# Nanobody mutations against a Bacillaceae nuclear transport factor 2 family protein

Target sequence: MKVSNVSNLVRQYFTAYETKNKKTLDVLLSENFQFNSPVDDHINKKAYLQRCWPSSKHIQAYDIQNLLADGNEAVIRYECWLKSGTSYRNMEYFKIVGDKIEEIDVYFGYDLRKEFFSSAEGGNDG

Starting nanobody (both chains numbered sequentially): EVQLQASGGGLVQAGGSLRLSCAASRSDISIYTMGWYRQAPGKQRELVASIFPSGDTNYPDSVKGRFAISRDNAENTVYLQMNSLKPEDTAVYYCNTLSSIGIQFWGQGTQVTVSS

Predicted structure:
Amino acid sequence: MKVSNVSNLVRQYFTAYETKNKKTLDVLLSENFQFNSPVDDHINKKAYLQRCWPSSKHIQAYDIQNLLADGNEAVIRYECWLKSGTSYRNMEYFKIVGDKIEEIDVYFGYDLRKEFFSSAEGGNDG
Amino acid sequence: EVQLQASGGGLVQAGGSLRLSCAASRSDISIYTMGWYRQAPGKQRELVASIFPSGDTNYPDSVKGRFAISRDNAENTVYLQMNSLKPEDTAVYYCNTLSSIGIQFWGQGTQVTVSS
Repeated sequence: MKVSNVSNLVRQYFTAYETKNKKTLDVLLSENFQFNSPVDDHINKKAYLQRCWPSSKHIQAYDIQNLLADGNEAVIRYECWLKSGTSYRNMEYFKIVGDKIEEIDVYFGYDLRKEFFSSAEGGNDG
Repeated sequence: EVQLQASGGGLVQAGGSLRLSCAASRSDISIYTMGWYRQAPGKQRELVASIFPSGDTNYPDSVKGRFAISRDNAENTVYLQMNSLKPEDTAVYYCNTLSSIGIQFWGQGTQVTVSS
């Protein structure tokens, strides 16, 4: 599989999140899809669509900083901007089988010195 | 955006108890990991309790056995029961959500002050 095809599939995945296109995401993910993150590990496609996909409504845009592909694998480094105006950084691993995404592993990149939640520092103490 | 409203802070004598509440709106919290954090002046924010969608909980040693997190998905609310409070528990307490893909939303802080 060419490196450019793997990179294109990964970019389409993030575009589906930006455009809230669940149908495109469903087509991109294999029926054997597995998702892993620090808070939700070894979940299948059905569970992923039920538990992870709803968060897409909060996303404004991805700023892809690096996308590195080798064979049928890719690693992406990005900043995600939320509709609230805050952001966070992640790295994600992708495995491609055929023309489908087979696995995603998510690694959270929070910087505790830099609060992406500036609204949480506001003065509502109720 | 998930809106979180923390409440229940106040002044309490050492050995006392407080119950903090974090009411959520604009999103169902059942799919998120919910957490309580605290920040004392001049210190970094630290986790004091988390509860996963499964119901599993996690606590640092400094509060284990004294603090208990719980959630009521029907009321879209998470709680922190704080018992046997010590002066070193004095801090601003924050609740948050954490999604499986890494999105966090934070509530406003509520001040807890424990007098000796």

All structures and binding changes here are computed predictions, not measurements.

## CDR3 and CDR1

Round 1 tests S100G in the binder's CDR3. The serine hydrogen-bonds to target S37 through its backbone and to target D40, and rests against D40 and C52. The S100G variant is predicted to bind the target better, and becomes the working design. Glycine makes backbone hydrogen bonds to S37 and D40, although binder E1 loses its contacts and binder I101 leaves target S55. The loop may fit this spot more easily without a side chain.

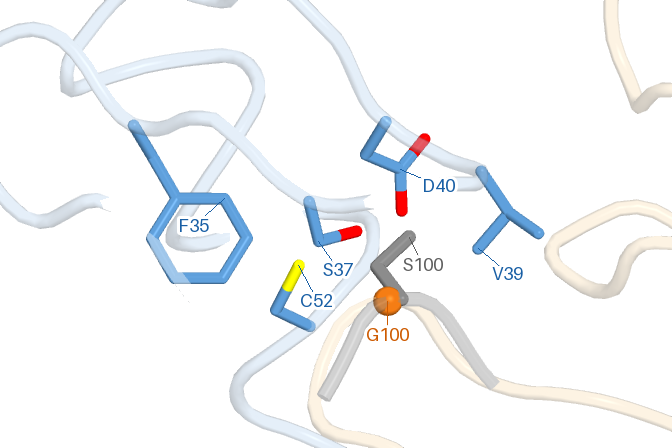
S100G beside target S37, D40 and C52, with the old side chain gray, the new residue orange and target residues blue. Only one of the repeated predictions is pictured each time, with dashes for its possible hydrogen bonds; the text follows the consensus of the predictions, so the two can differ.

Round 2 makes S27A in CDR1, where the serine only grazes target K57. Predicted binding is on par with the working design, which stays as it is. Alanine has no steady target contact, suggesting that this peripheral position contributes little.

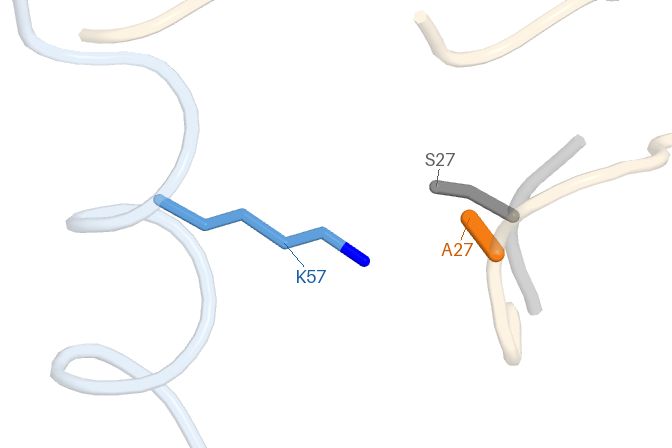
S27A and target K57.

Round 3 introduces S99F at a CDR3 residue that lightly brushes target V39, S55 and F108. The change decreases the binder's predicted affinity and is dropped. Phenylalanine reaches target S55 and H58, but its ring may be too bulky for this part of the loop.

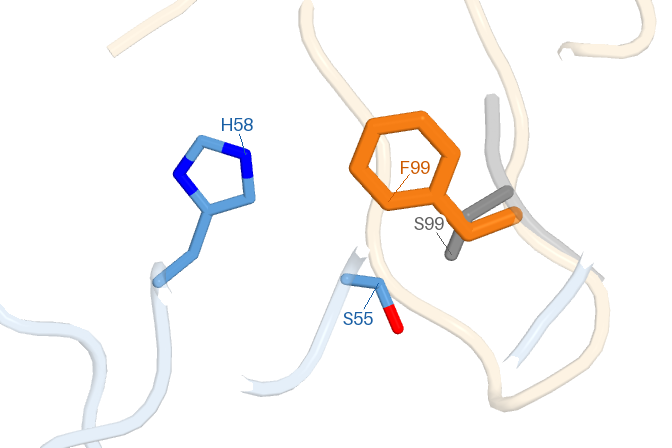
S99F with target S55 and H58.

## CDR3 positions 100 and 103

Round 4 combines G100S+I103K. Binder G100 bonds to target S37 and D40, while I103 lies against target S55, I59, L82 and Y88. Against the working design, the pair is predicted to give a far poorer binder. No reliable pose emerges, so new contacts cannot be assigned. Restoring serine undoes round 1, and lysine plausibly adds the cost of placing a charge on a largely nonpolar patch.

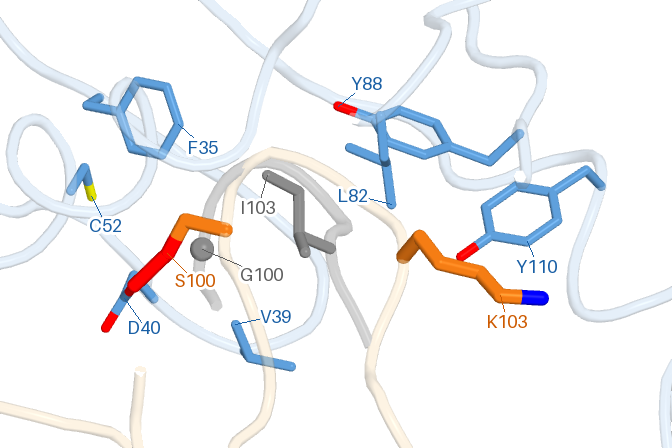
G100S+I103K with target D40, C52, L82 and Y88.

Round 5 replaces the same residues with G100S+I103P. This variant is predicted to bind worse and is not kept. The pose shifts, serine bonds to target S37 and D40, and proline retains target L82 and Y88 but not S55 or I59. Binder Q104 also leaves target Y110. Since serine is already disfavored, proline's share of the loss is unclear.

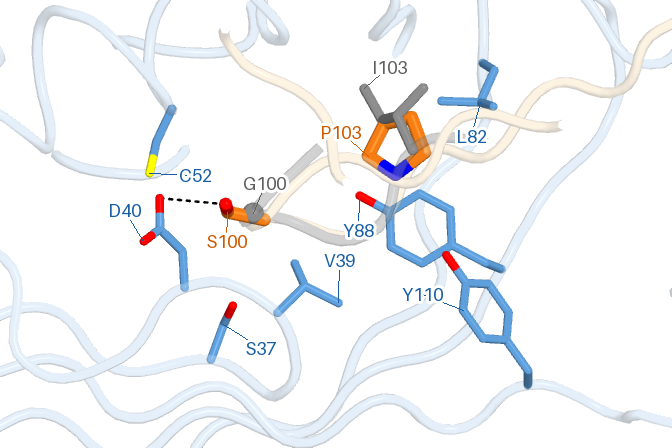
G100S+I103P with target S37, D40, L82 and Y88.

Round 6 applies G100V alone, again replacing the glycine bonded to target S37 and D40. Modelled binding is looser than in the working design. Valine adds contacts with target F35, V39 and C52 and keeps the S37 bond, but loses the one to D40, and binder I101 leaves target Y17. As with serine, a side chain here may crowd the loop or restrict its backbone.

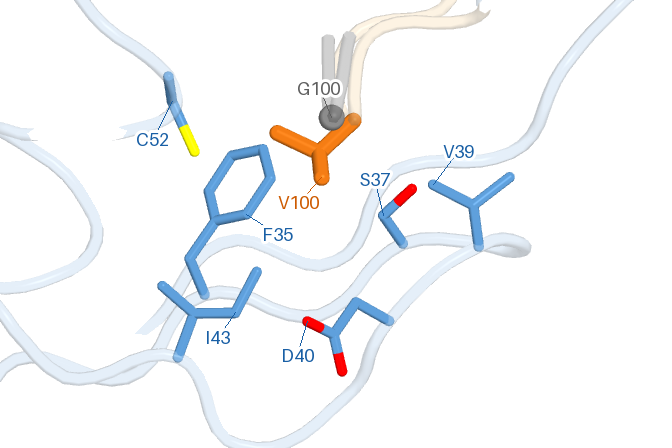
G100V with target F35, S37, V39, D40 and C52.

Round 7 pairs G100T+I103Y, replacing that glycine and the isoleucine on the target's L82 and Y88 patch. Together they sharply decrease predicted affinity and are discarded. Threonine touches target V39, D40 and C52, and tyrosine hydrogen-bonds to target S55 and reaches H58. Meanwhile binder I101 loses target Y17 and F35, and binder F105 loses H58. The larger residues may displace their neighbors, though neither is tested alone.

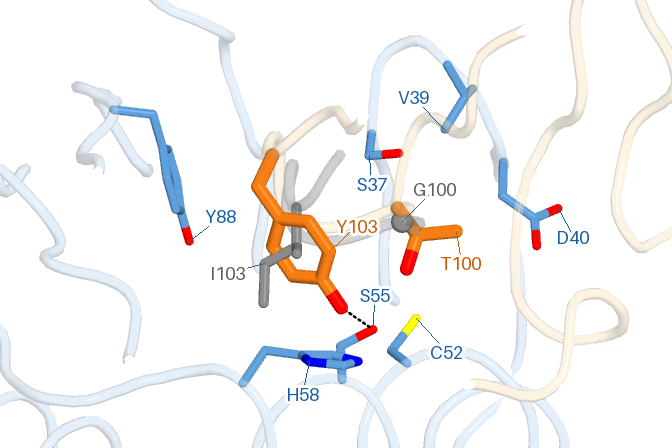
G100T+I103Y with target S37, D40, S55, H58 and Y88.

## CDR2 and the nonpolar stretch of CDR3

Round 8 makes P53I+I103L. In CDR2, P53 leans on target R51, while I103 touches target S55, I59, L82 and Y88. The pair is predicted to improve on the working design, and both mutations are carried forward. Isoleucine keeps R51, and leucine keeps L82 and Y88. Binder I101 trades target Y17 for C52 and S55, and binder E1 regains its backbone bond to target H58. The loops may settle more snugly, but the gain cannot be assigned to either mutation.

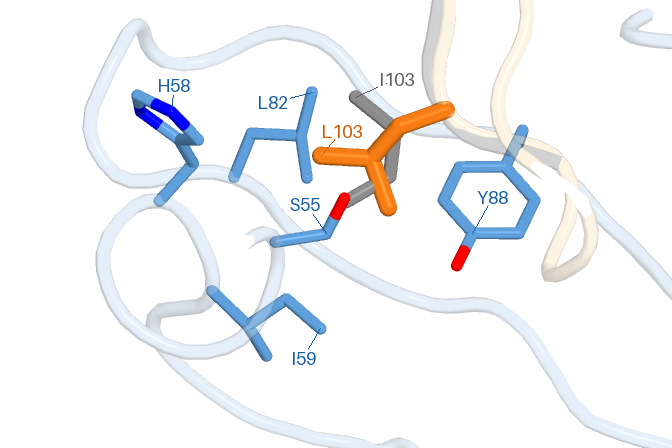
I103L with target S55, I59, L82 and Y88.

Round 9 tests G102L, at a glycine in faint contact with target Y88, N90 and F108. The G102L variant is expected to bind much worse and is set aside. Its pose is too uncertain to read contacts from. There may be no room for leucine, or the loop may need glycine's flexibility.

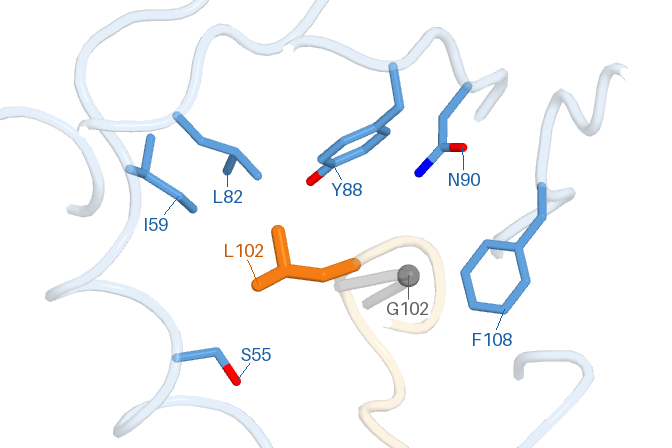
G102L with target Y88, N90 and F108.

Round 10 makes I101L. The isoleucine nestles against target F35, C52 and S55, with a backbone hydrogen bond to N90. Computed binding is about level with the working design, so isoleucine stays. Leucine keeps F35, C52 and the N90 bond while exchanging S55 for Y17. This pocket appears to accept either aliphatic shape.

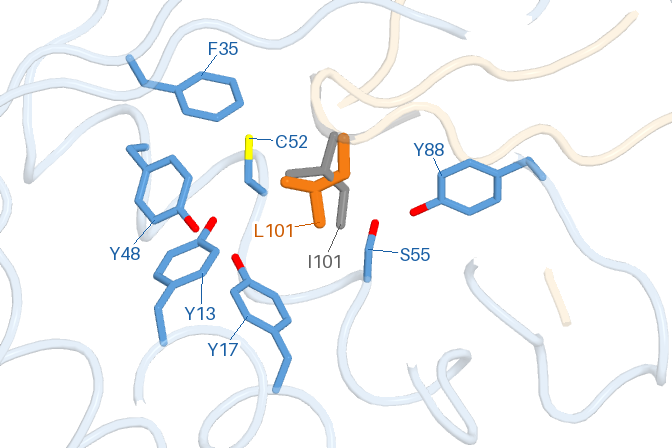
I101L with target Y17, F35, C52 and S55.

Round 11 introduces L98I, where leucine sits against target V39 and F108. The change increases the binder's predicted affinity and joins the working design. Isoleucine retains those contacts and adds target L112, while binder T33 gains a hydrogen bond to the V39 backbone. Branching closer to the backbone may suit this hydrophobic cluster better.

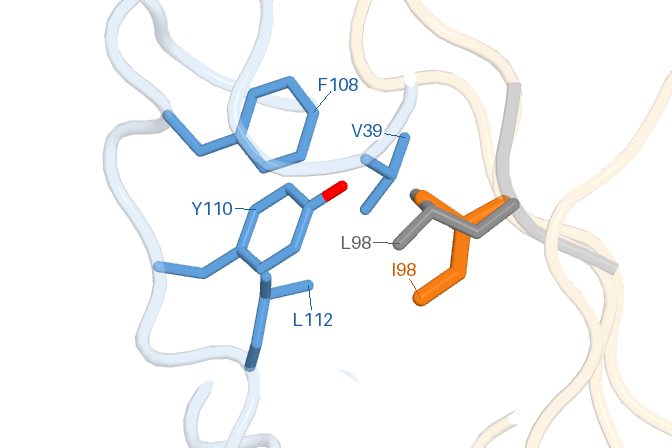
L98I with target V39, F108 and L112.

Round 12 makes F52Y in CDR2, where the phenylalanine ring rests on target V39. The mutation is predicted to leave binding about unchanged and is not adopted. Tyrosine keeps the same contact, and its hydroxyl apparently finds no useful partner.

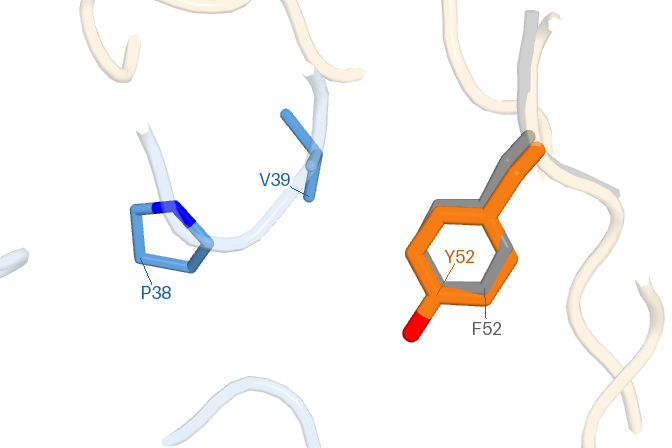
F52Y with target P38 and V39.

Round 13 tests I53D, replacing an isoleucine that now touches target D40 and R51. The I53D variant is predicted to bind far worse, so isoleucine remains. Aspartate forms a salt bridge with R51, but binder I31 moves from target P54 to Q50 and binder I98 loses target V39. The salt bridge may not repay the lost nonpolar contact and the placement of a negative charge near D40.

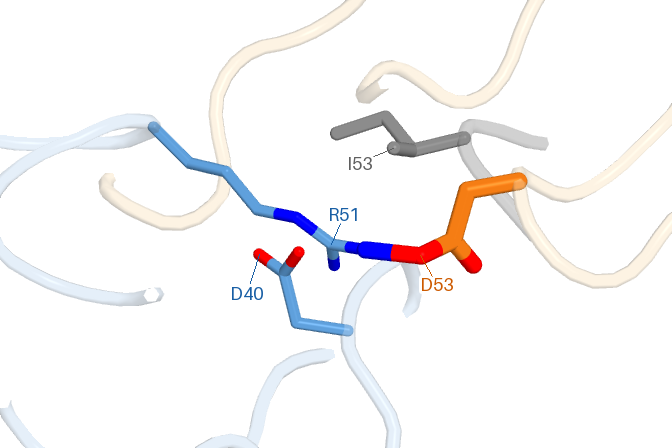
I53D with target D40 and R51.

Round 14 makes S99I, at the serine that skims target V39, S55 and F108. Binding is expected to be weaker than in the working design, which is retained. Isoleucine reaches target C52 and the framework gains contacts with target L112 and K114, but binder T33 and F52 lose their hold on target V39. As with phenylalanine, extra bulk at 99 seems to disturb the fit.

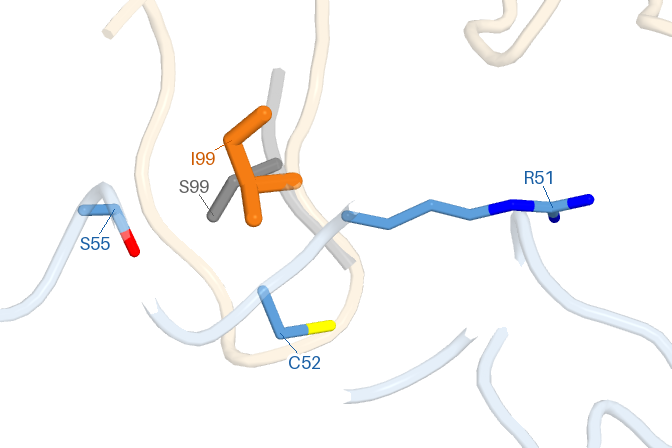
S99I with target R51, C52 and S55.

## CDR1 and the C-terminal side of CDR3

Round 15 combines I31W+Q104M. Binder I31 lies on target R51 and P54, while Q104 touches target Y110 and hydrogen-bonds to E115. The pair greatly decreases predicted affinity and is dropped. Tryptophan contacts Q50 and R51 but not P54, methionine contacts Y110 and F116 without the E115 bond, and binder F52 leaves target V39. Either the bulky ring or the lost polar bond could be responsible.

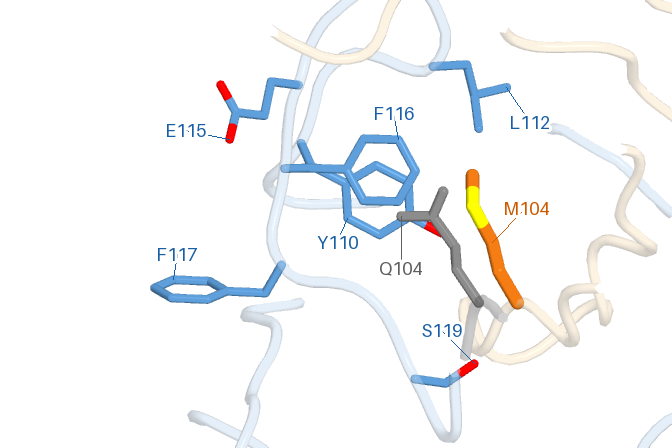
Q104M with target Y110, E115 and F116.

Round 16 applies L103P to the leucine resting on target L82 and Y88. Against the working design, it is predicted to give a much poorer binder and is not kept. Proline touches the same residues, so local contacts do not explain the loss. Its ring may distort the CDR3 backbone, and farther away binder L47 loses its backbone hydrogen bond and side-chain contact with target R113.

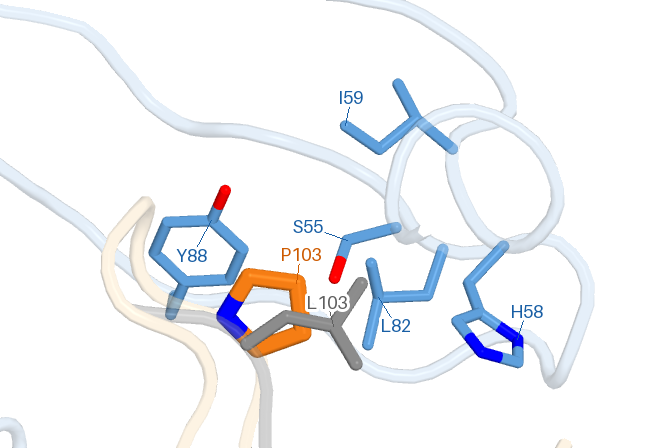
L103P with target I59, L82 and Y88.

## The complex and its requirements

The best design comes from round 11 and carries P53I+L98I+S100G+I103L. It is predicted to bind far better than the starting nanobody, with a confidently modelled interface.

Its sequence is: EVQLQASGGGLVQAGGSLRLSCAASRSDISIYTMGWYRQAPGKQRELVASIFISGDTNYPDSVKGRFAISRDNAENTVYLQMNSLKPEDTAVYYCNTISGIGLQFWGQGTQVTVSS

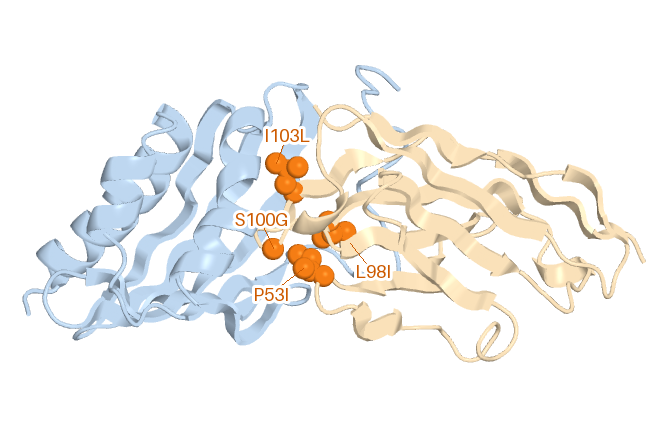
The whole final complex, with the target pale blue, the binder pale orange and side chains that differ from the start as orange spheres.

The predictions favor a CDR3 that alternates aliphatic side chains with very small residues. Binder position 98 prefers isoleucine against target V39, F108 and L112. Position 101 takes isoleucine or leucine against target F35 and C52, and position 103 is served by leucine on target L82 and Y88, although leucine is never compared with isoleucine in isolation. Between them, the predictions favor serine at 99 and glycine at 100 and 102, with the glycine backbones bonding to target S37 and Y110, respectively.

Around this core, binder 52 accepts phenylalanine or tyrosine on target V39, and 53 prefers isoleucine to aspartate beside target D40 and R51. Binder I31 and Q104 are best left alone on the evidence of their joint replacement. The modelled framework also contributes, through binder Y37, Q44, L47 and W106 along target L112 to F116.

The predictions disfavor added bulk at binder 99, 100 and 102, a negative charge at 53 and proline at 103. Lysine and tyrosine at 103 are also suspect, though tested only in pairs. A new contact, even a salt bridge, often accompanies weaker predicted binding when neighboring contacts are lost.